Reading a nanobody interface, one mutation at a time

A valine in one of the target's strands meets the starting nanobody in two ways: it packs against one binder residue and forms a backbone hydrogen bond with the next. The target is a peptidase S24/S26A/S26B/S26C domain-containing protein from Lactococcus, possibly just one domain of it. All structures and binding effects here come from computation, and none was measured in a laboratory.

Target sequence: MMENEKEKTELRHIKISAIINASDEHEPDIKNEQVVGLEPLRGQELENGEYYFIKYQGKKMIRKIYFAENGLMLIRVNPKYPSEYYEFTEDKGKQLVVLAKINIHYKFNK

Starting nanobody: QVQLVESGGGSVQAGGSLRLSCAASGNIRRLSIVGWFRQAPGKEREGVAALRIRGGDPYYADSVKGRFTVSLDNAKNTVYLQMNSLKPEDTALYYCAAPRVPTSEDYLDEDGYTYWGQGTQVTVSA

Folding the sequences together gives this model.
């Protein structure tokens, strides 16, 4: 618990952090094993067609997001995978939280 | 775009009560959560209470738990903050806010909120 709060606080103080995309779900936009950056949201609007790191159904995942009238379209750009619709009426266990914006052009610094 | 308008602020003596209202443009049930924040002079803005609109789950800062209640009136398209047993330390400009989509797991973190009202003043005299 304390370690998770410390890690969360430190992540919020870091301008850019990164994760490995261990999936072909977003090919060709994001390749399997590609490192992508995480940019915190600070009251900023989500942008249609951008990639976000989200927590949904208890799992963390990358999705390309578009607003719909009563929810979000959660897109995996690889056509092997279906699109999903998240309705804003969700129960507690289905709550979606957008944790960060994905930077697909992330570069390692030396 | 969401417009939020607070009302119900005013002056009361310590121990008194006030009810703040937050009216949203359009249908308030299309929002996921509404939060209440306050800023006292010279202090940082802090989260006070939040309500998940569809789940009905309230969240409170420790400093107000047991004294403040957040609620929804569907018929009036309004979220309320009932403030009881008010203290001089509760004096602040009170804002309601809502995200378009939740962007923090801490519902009292202002960084998770996109749309803000202009605020309503609450003054509690000793």
């Amino acid at each position: 618990m304390m370690e998770n709060e410390k890690e969360k606080t430190e992540l919020r103080h870091i301008k850019i952090s990164a994760i490995i995309n261990a999936s072909d779900e977003h090919e060709p936009d994001i390749k399997n094993e590609q490192v992508v950056g995480l940019e915190p949201l600070r009251g900023q609007e989500l942008e249609n067609g951008e990639y976000y790191f989200i927590k949904y159904q208890g799992k963390k995942m990358i999705r390309k997001i578009y607003f719909a009238e009563n929810g979000l379209m959660l897109i995996r750009v690889n056509p092997k995978y279906p699109s999903e619709y998240y309705e804003f009426t969700e129960d507690k266990g289905k709550q979606l939280v957008v944790l960060a914006k994905i930077n697909i052009h992330y570069k390692f610094n030396k | 775009q969401v417009q939020l308008v607070e009302s119900g602020g005013g002056s009361v003596q310590a121990g008194g009560s006030l009810r703040l209202s937050c009216a949203a443009s359009g249908n308030i049930r299309r929002l996921s959560i509404v939060g209440w924040f306050r800023q006292a002079p010279g202090k940082e803005r802090e989260g006070v209470a939040a309500l998940r609109i569809r789940g009905g789950d309230p969240y409170y800062a420790d400093s107000v738990k047991g004294r403040f209640t957040v609620s929804l009136d569907n018929a009036k398209n309004t979220v309320y903050l009932q403030m009881n047993s008010l203290k001089p330390e509760d004096t602040a400009l009170y804002y309601c806010a809502a995200p378009r989509v939740p962007t923090s797991e801490d519902y009292l973190d202002e960084d998770g909120y996109t749309y803000w009202g202009q605020g309503t003043q609450v003054t509690v005299s000793a």

Numbering runs sequentially along each chain, without an antibody scheme. The valine is the target's Val98, part of a hydrophobic patch with Leu46, Leu72 and Phe88, bordered by charged Glu45, Lys55 and Glu69. The binder reaches this site mainly with CDR3, its third binding loop. Each variant is built on the running best and compared with it, beginning with the starting design.

Q: What does T103E, in CDR3, do?

A: Predicted affinity falls. The binder's Thr103 packs against the target's Leu41, whereas the glutamate variant has no reliable pose. A longer, charged side chain probably suits this greasy neighbor poorly.

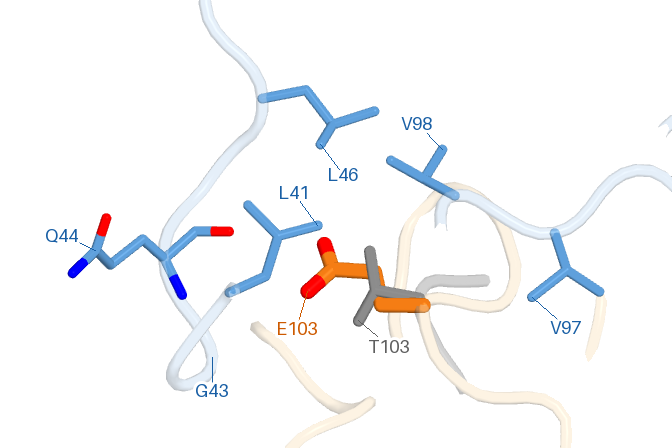
T103E near the target's Leu41, Leu46 and Val98, with the old side chain gray, the new one orange and target residues blue. Dashes in these pictures mark polar contacts in a single prediction; only those that persist from model to model count as bonds in the text.

Q: How do R100W and E105Y fare together in CDR3?

A: The pair lowers predicted affinity. The binder's Arg100 forms a salt bridge with the target's Glu45 and lies against Phe67, while its Glu105 pairs with the target's Lys55 and touches Val97. Neutral aromatics can preserve neither salt bridge, which may be why the pose becomes uncertain. We cannot divide the blame.

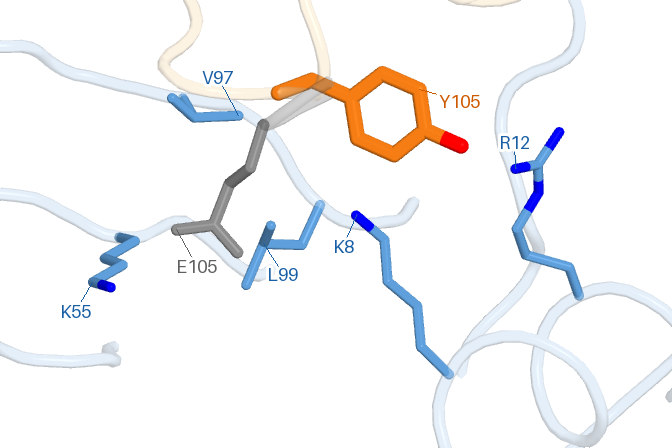
E105Y near the target's Lys55, Val97 and Leu99, with the variant laid onto the earlier pose.

Q: What about V101W with D111E, also in CDR3?

A: Predicted affinity drops, and no dependable pose emerges. The binder's Val101 nestles among the target's Leu46, Leu72, Phe88 and Val98, where tryptophan may be too bulky. Its Asp111 makes a backbone hydrogen bond with the target's Gly43, which glutamate could keep in principle. Neither mutation is tested alone.

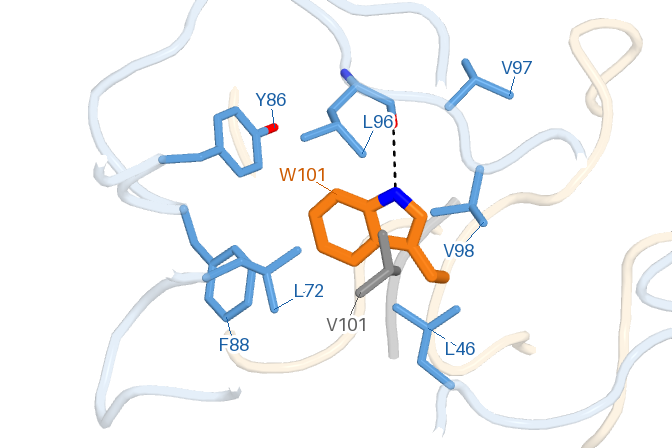
V101W among the target's Leu46, Leu72, Phe88 and Val98.

Q: What happens with P102L in CDR3?

A: Predicted affinity rises sharply. The binder's Pro102 offers a backbone hydrogen bond to the target's Val98. Leucine keeps it and adds packing against the target's Gln95 and Val97, so the gain plausibly comes from covering more surface without losing the backbone pairing. This variant becomes the running best.

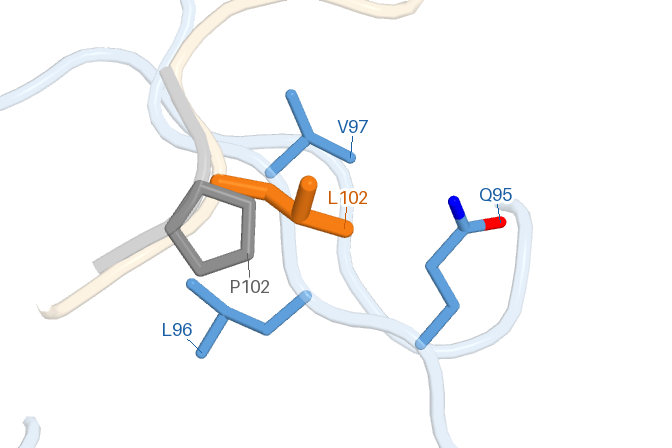
P102L beside the target's Gln95, Leu96 and Val97.

Q: Suppose we combine G55D in CDR2 with L102I in CDR3?

A: There is a large fall in predicted affinity. Like leucine, the binder's Ile102 touches the target's Gln95 and Val97 and bonds to Val98. Asp55, like the glycine it replaces, only grazes the target's Lys92. The contacts do not explain the loss, and either mutation could be responsible.

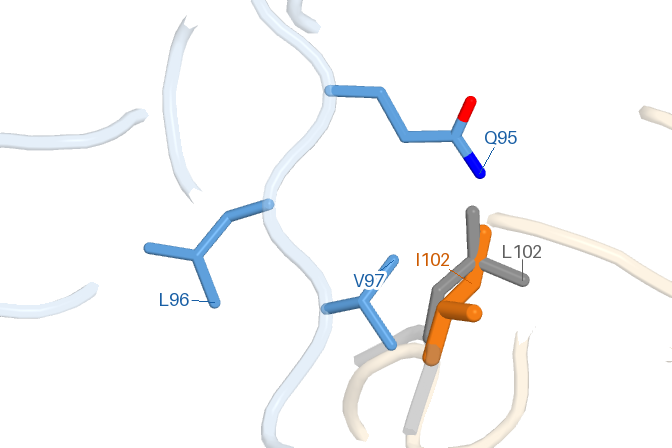
L102I beside the target's Gln95, Leu96 and Val97, with the old binder laid onto the new pose.

Q: V101I adds one carbon to a CDR3 side chain. What follows?

A: Predicted affinity falls steeply. In the running best, the binder's Val101 rests on the target's Leu72 and Phe88. Isoleucine keeps Leu72, leaves Phe88 and reaches Leu46, Tyr86, Leu96 and Val98. Elsewhere, the binder's Arg100 loses its salt bridge to Glu45, and its Glu105 shifts from the target's Val97 to Leu99. The extra bulk seems to displace the loop, so touching more residues need not mean fitting better.

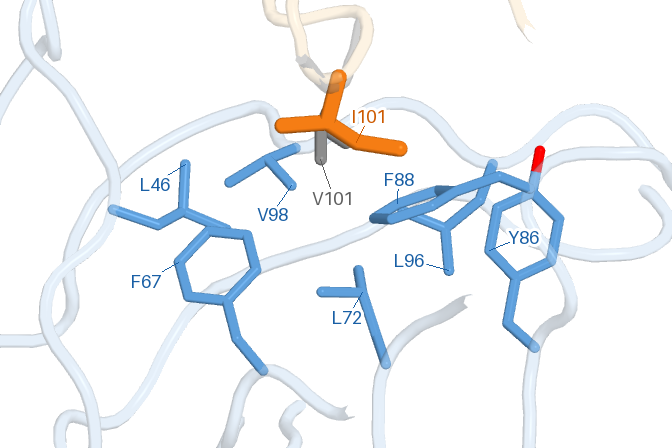
V101I among the target's Leu46, Leu72, Tyr86, Phe88, Leu96 and Val98.

Q: How does S104M fare in CDR3?

A: It brings a steep drop in predicted affinity. The binder's Ser104 only brushes the target's Val97, and with methionine no pose can be trusted. So faint a contact explains little, though the loop may need a small residue here.

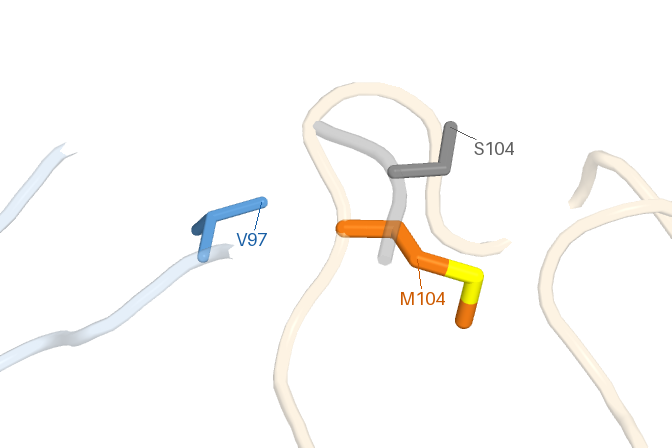
S104M near the target's Val97, with the variant laid onto the earlier pose.

Q: What does L102V do in CDR3?

A: Predicted affinity falls a long way. The binder's Leu102 packs on the target's Gln95 and Val97 and bonds to Val98, but the valine variant cannot be placed reliably. Valine is shorter and branches next to the backbone. Since the compact proline supports a pose, shape probably matters as well as reach.

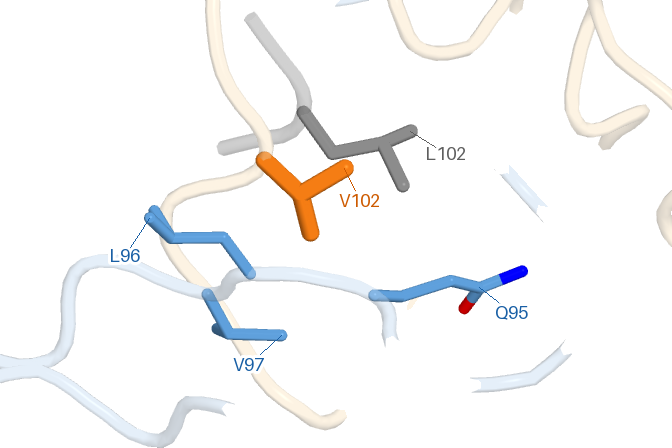
L102V near the target's Gln95, Leu96 and Val97.

Q: And Y113T, further along CDR3?

A: The fall in predicted affinity is large, and the pose is uncertain. The binder's Tyr113 hardly meets the target, just skimming Gly43, so direct contact does not account for this. Its ring may instead support the fold of CDR3 in a way threonine cannot.

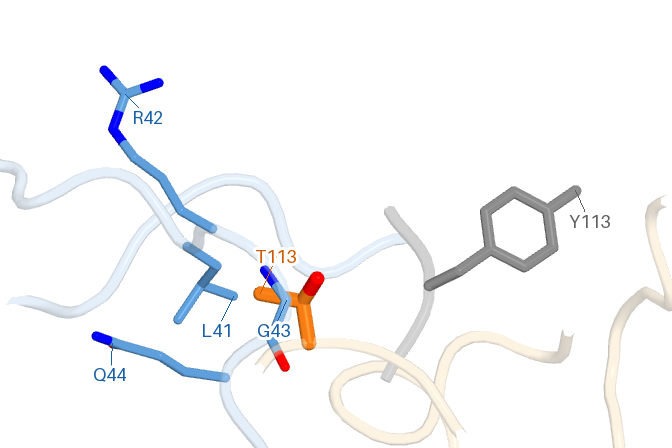
Y113T near the target's Leu41, Arg42, Gly43 and Gln44, with the variant laid onto the earlier pose.

Q: R54K keeps a positive charge in CDR2. What is the result?

A: Predicted affinity goes down. The binder's Arg54 packs against the target's Phe88 and Thr89 and hydrogen-bonds to the Phe88 backbone. Lysine bonds to the Thr89 backbone instead and lies along Thr89, Glu90 and Asp91. Its charge may draw it toward those acids and into a less useful position.

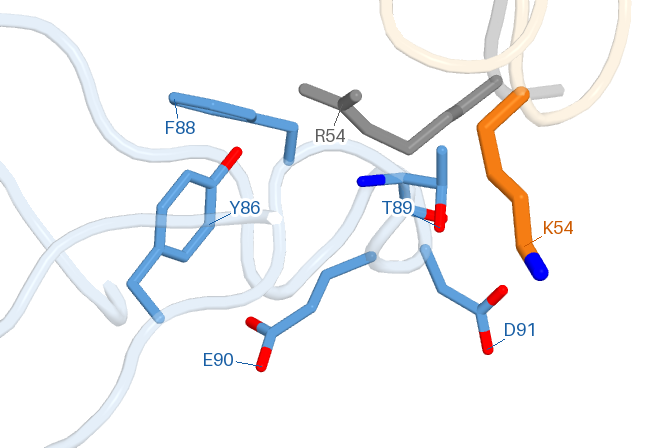
R54K near the target's Phe88, Thr89, Glu90 and Asp91.

Q: What comes of I33L in CDR1?

A: Predicted affinity rises. Neither isoleucine nor leucine has lasting contact with the target here, but the binder's Val101 gains packing against the target's Phe67. The effect is presumably indirect, perhaps through how CDR1 supports CDR3. I33L joins P102L in the running best.

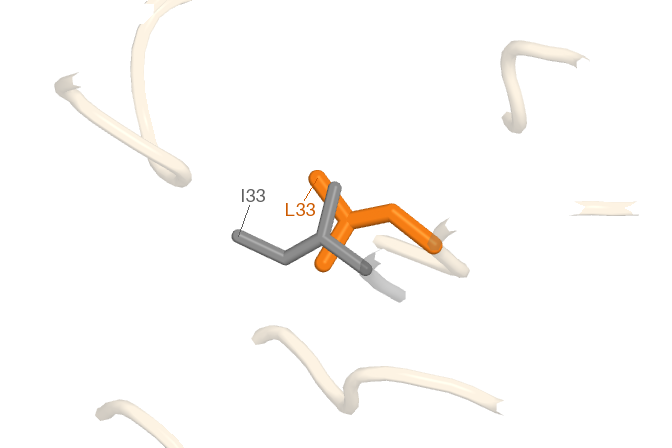
I33L, with no target residue close enough to be drawn.

Q: What if we make G55S in CDR2?

A: This lowers predicted affinity. The binder's Gly55 now sits at the fringe of the target's Glu90, and serine hydrogen-bonds to that residue through both backbone and side chain. However, the binder's Arg52 loses its packing on the target's Gln95. Exposed hydrogen bonds must compete with water, and may not repay the loss of glycine's flexibility.

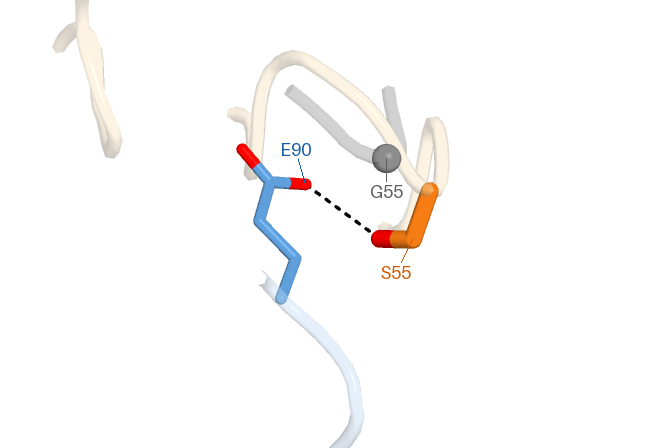
G55S beside the target's Glu90.

Q: How does T114L, near the end of CDR3, turn out?

A: Predicted affinity drops heavily. The binder's Thr114 lies against the target's Glu45, while the leucine variant yields no convincing pose. A larger, purely hydrophobic side chain may crowd this acid, which also partners the binder's Arg100 and Tyr115.

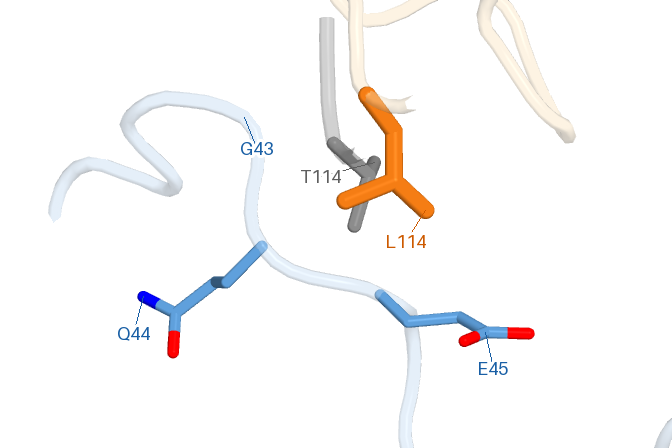
T114L near the target's Gly43, Gln44 and Glu45.

Q: What do S32A in CDR1 and R54Q in CDR2 do together?

A: They raise predicted affinity. Binder position 32 has no steady target contact as serine or alanine. At position 54, arginine's packing on the target's Phe88 gives way to glutamine's on Thr89, and the binder's Arg30 picks up Phe88. Meanwhile its Arg52 lets go of Gln95, and its Val101 of Phe67. These mixed changes give no clear cause, and neither mutation can claim the credit alone. Both enter the running best.

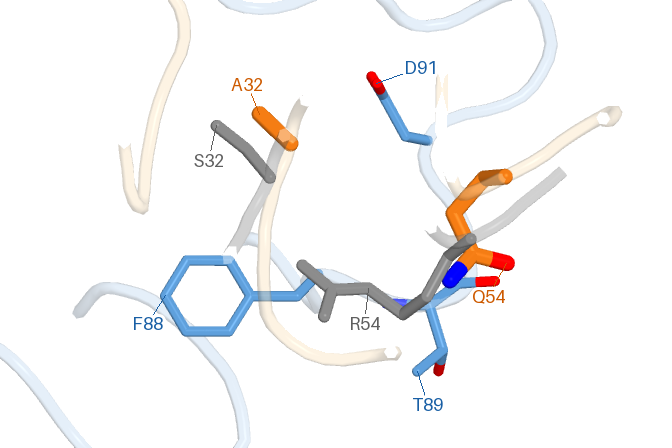
R54Q and S32A, with the target's Phe88, Thr89 and Asp91.

Q: What is the effect of R29I in CDR1?

A: Predicted affinity holds roughly level. The binder's Arg29 only skirts the target's Phe88 and Thr89, whereas isoleucine packs against Thr89. This edge position seems to accept either chemistry, and the running best keeps arginine.

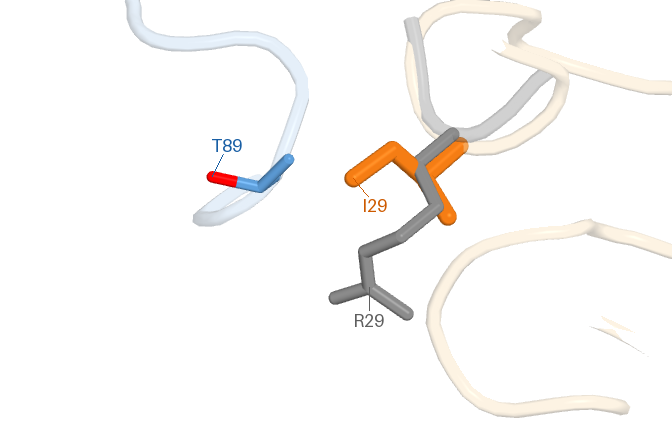
R29I beside the target's Thr89.

Q: What happens when L102S and S104F are combined in CDR3?

A: Predicted affinity falls sharply, with no credible pose. Serine is too small to reproduce the packing of the binder's Leu102 on the target's Gln95 and Val97. Phenylalanine adds bulk where the binder's Ser104 scarcely touches Val97. Both fit the earlier single-mutation losses at these positions, but their shares are unknown.

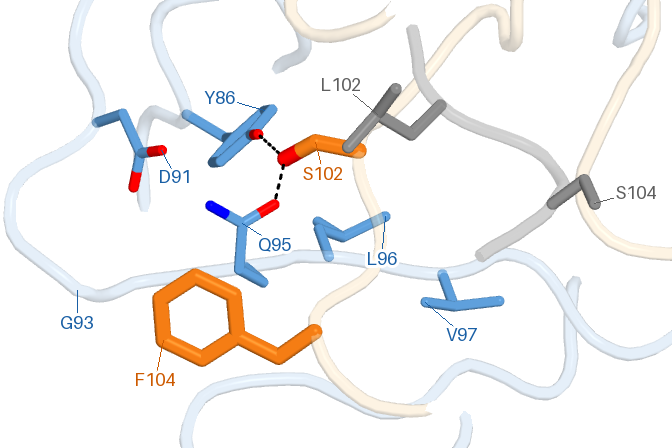
L102S and S104F near the target's Gln95, Leu96 and Val97.

The best design overall carries S32A, I33L, R54Q and P102L. Its predicted affinity is far above that of the start, and its interface is modelled with confidence.

Final nanobody: QVQLVESGGGSVQAGGSLRLSCAASGNIRRLALVGWFRQAPGKEREGVAALRIQGGDPYYADSVKGRFTVSLDNAKNTVYLQMNSLKPEDTALYYCAAPRVLTSEDYLDEDGYTYWGQGTQVTVSA

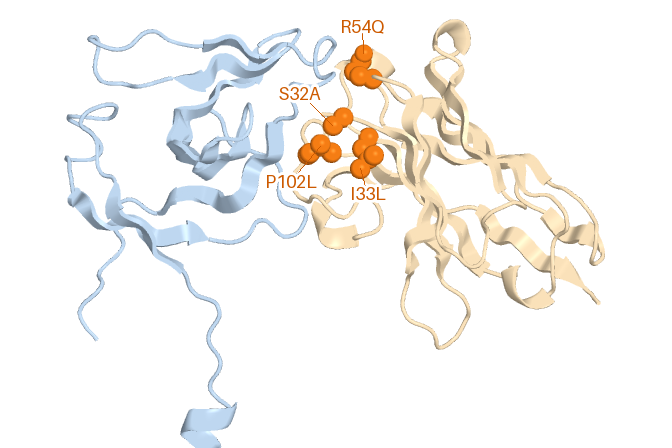
The final complex, with the target pale blue, the binder pale orange and side chains that differ from the start as orange spheres.

So what does this target want? The predictions favor a CDR3 with a closely fitted hydrophobic center. Binder position 101 suits a valine against the target's Leu46, Leu72 and Phe88. Position 102 suits a leucine that covers Gln95 and Val97 while its backbone bonds to Val98, and Thr103 rests on the target's Leu41.

Around that center, the favored design matches charges: binder Arg30 with target Glu69, Arg100 with Glu45, Glu105 with Lys55, and Asp111 with Arg42. The binder's Tyr107 hydrogen-bonds to Gln95, and its Thr114 and Tyr115 flank Glu45. Several of these are never varied alone, so their individual worth is unknown. Away from the center, the predictions favor Leu33, Gly55 and Tyr113 in the binder, along with Ala32 and Gln54 as a pair.

They argue against extra bulk at binder positions 101, 104 and 114, valine in place of Leu102, an acid at 103, lysine at 54, and trading both Arg100 and Glu105 for aromatics. A new contact is worth judging by what it disturbs as well as what it adds.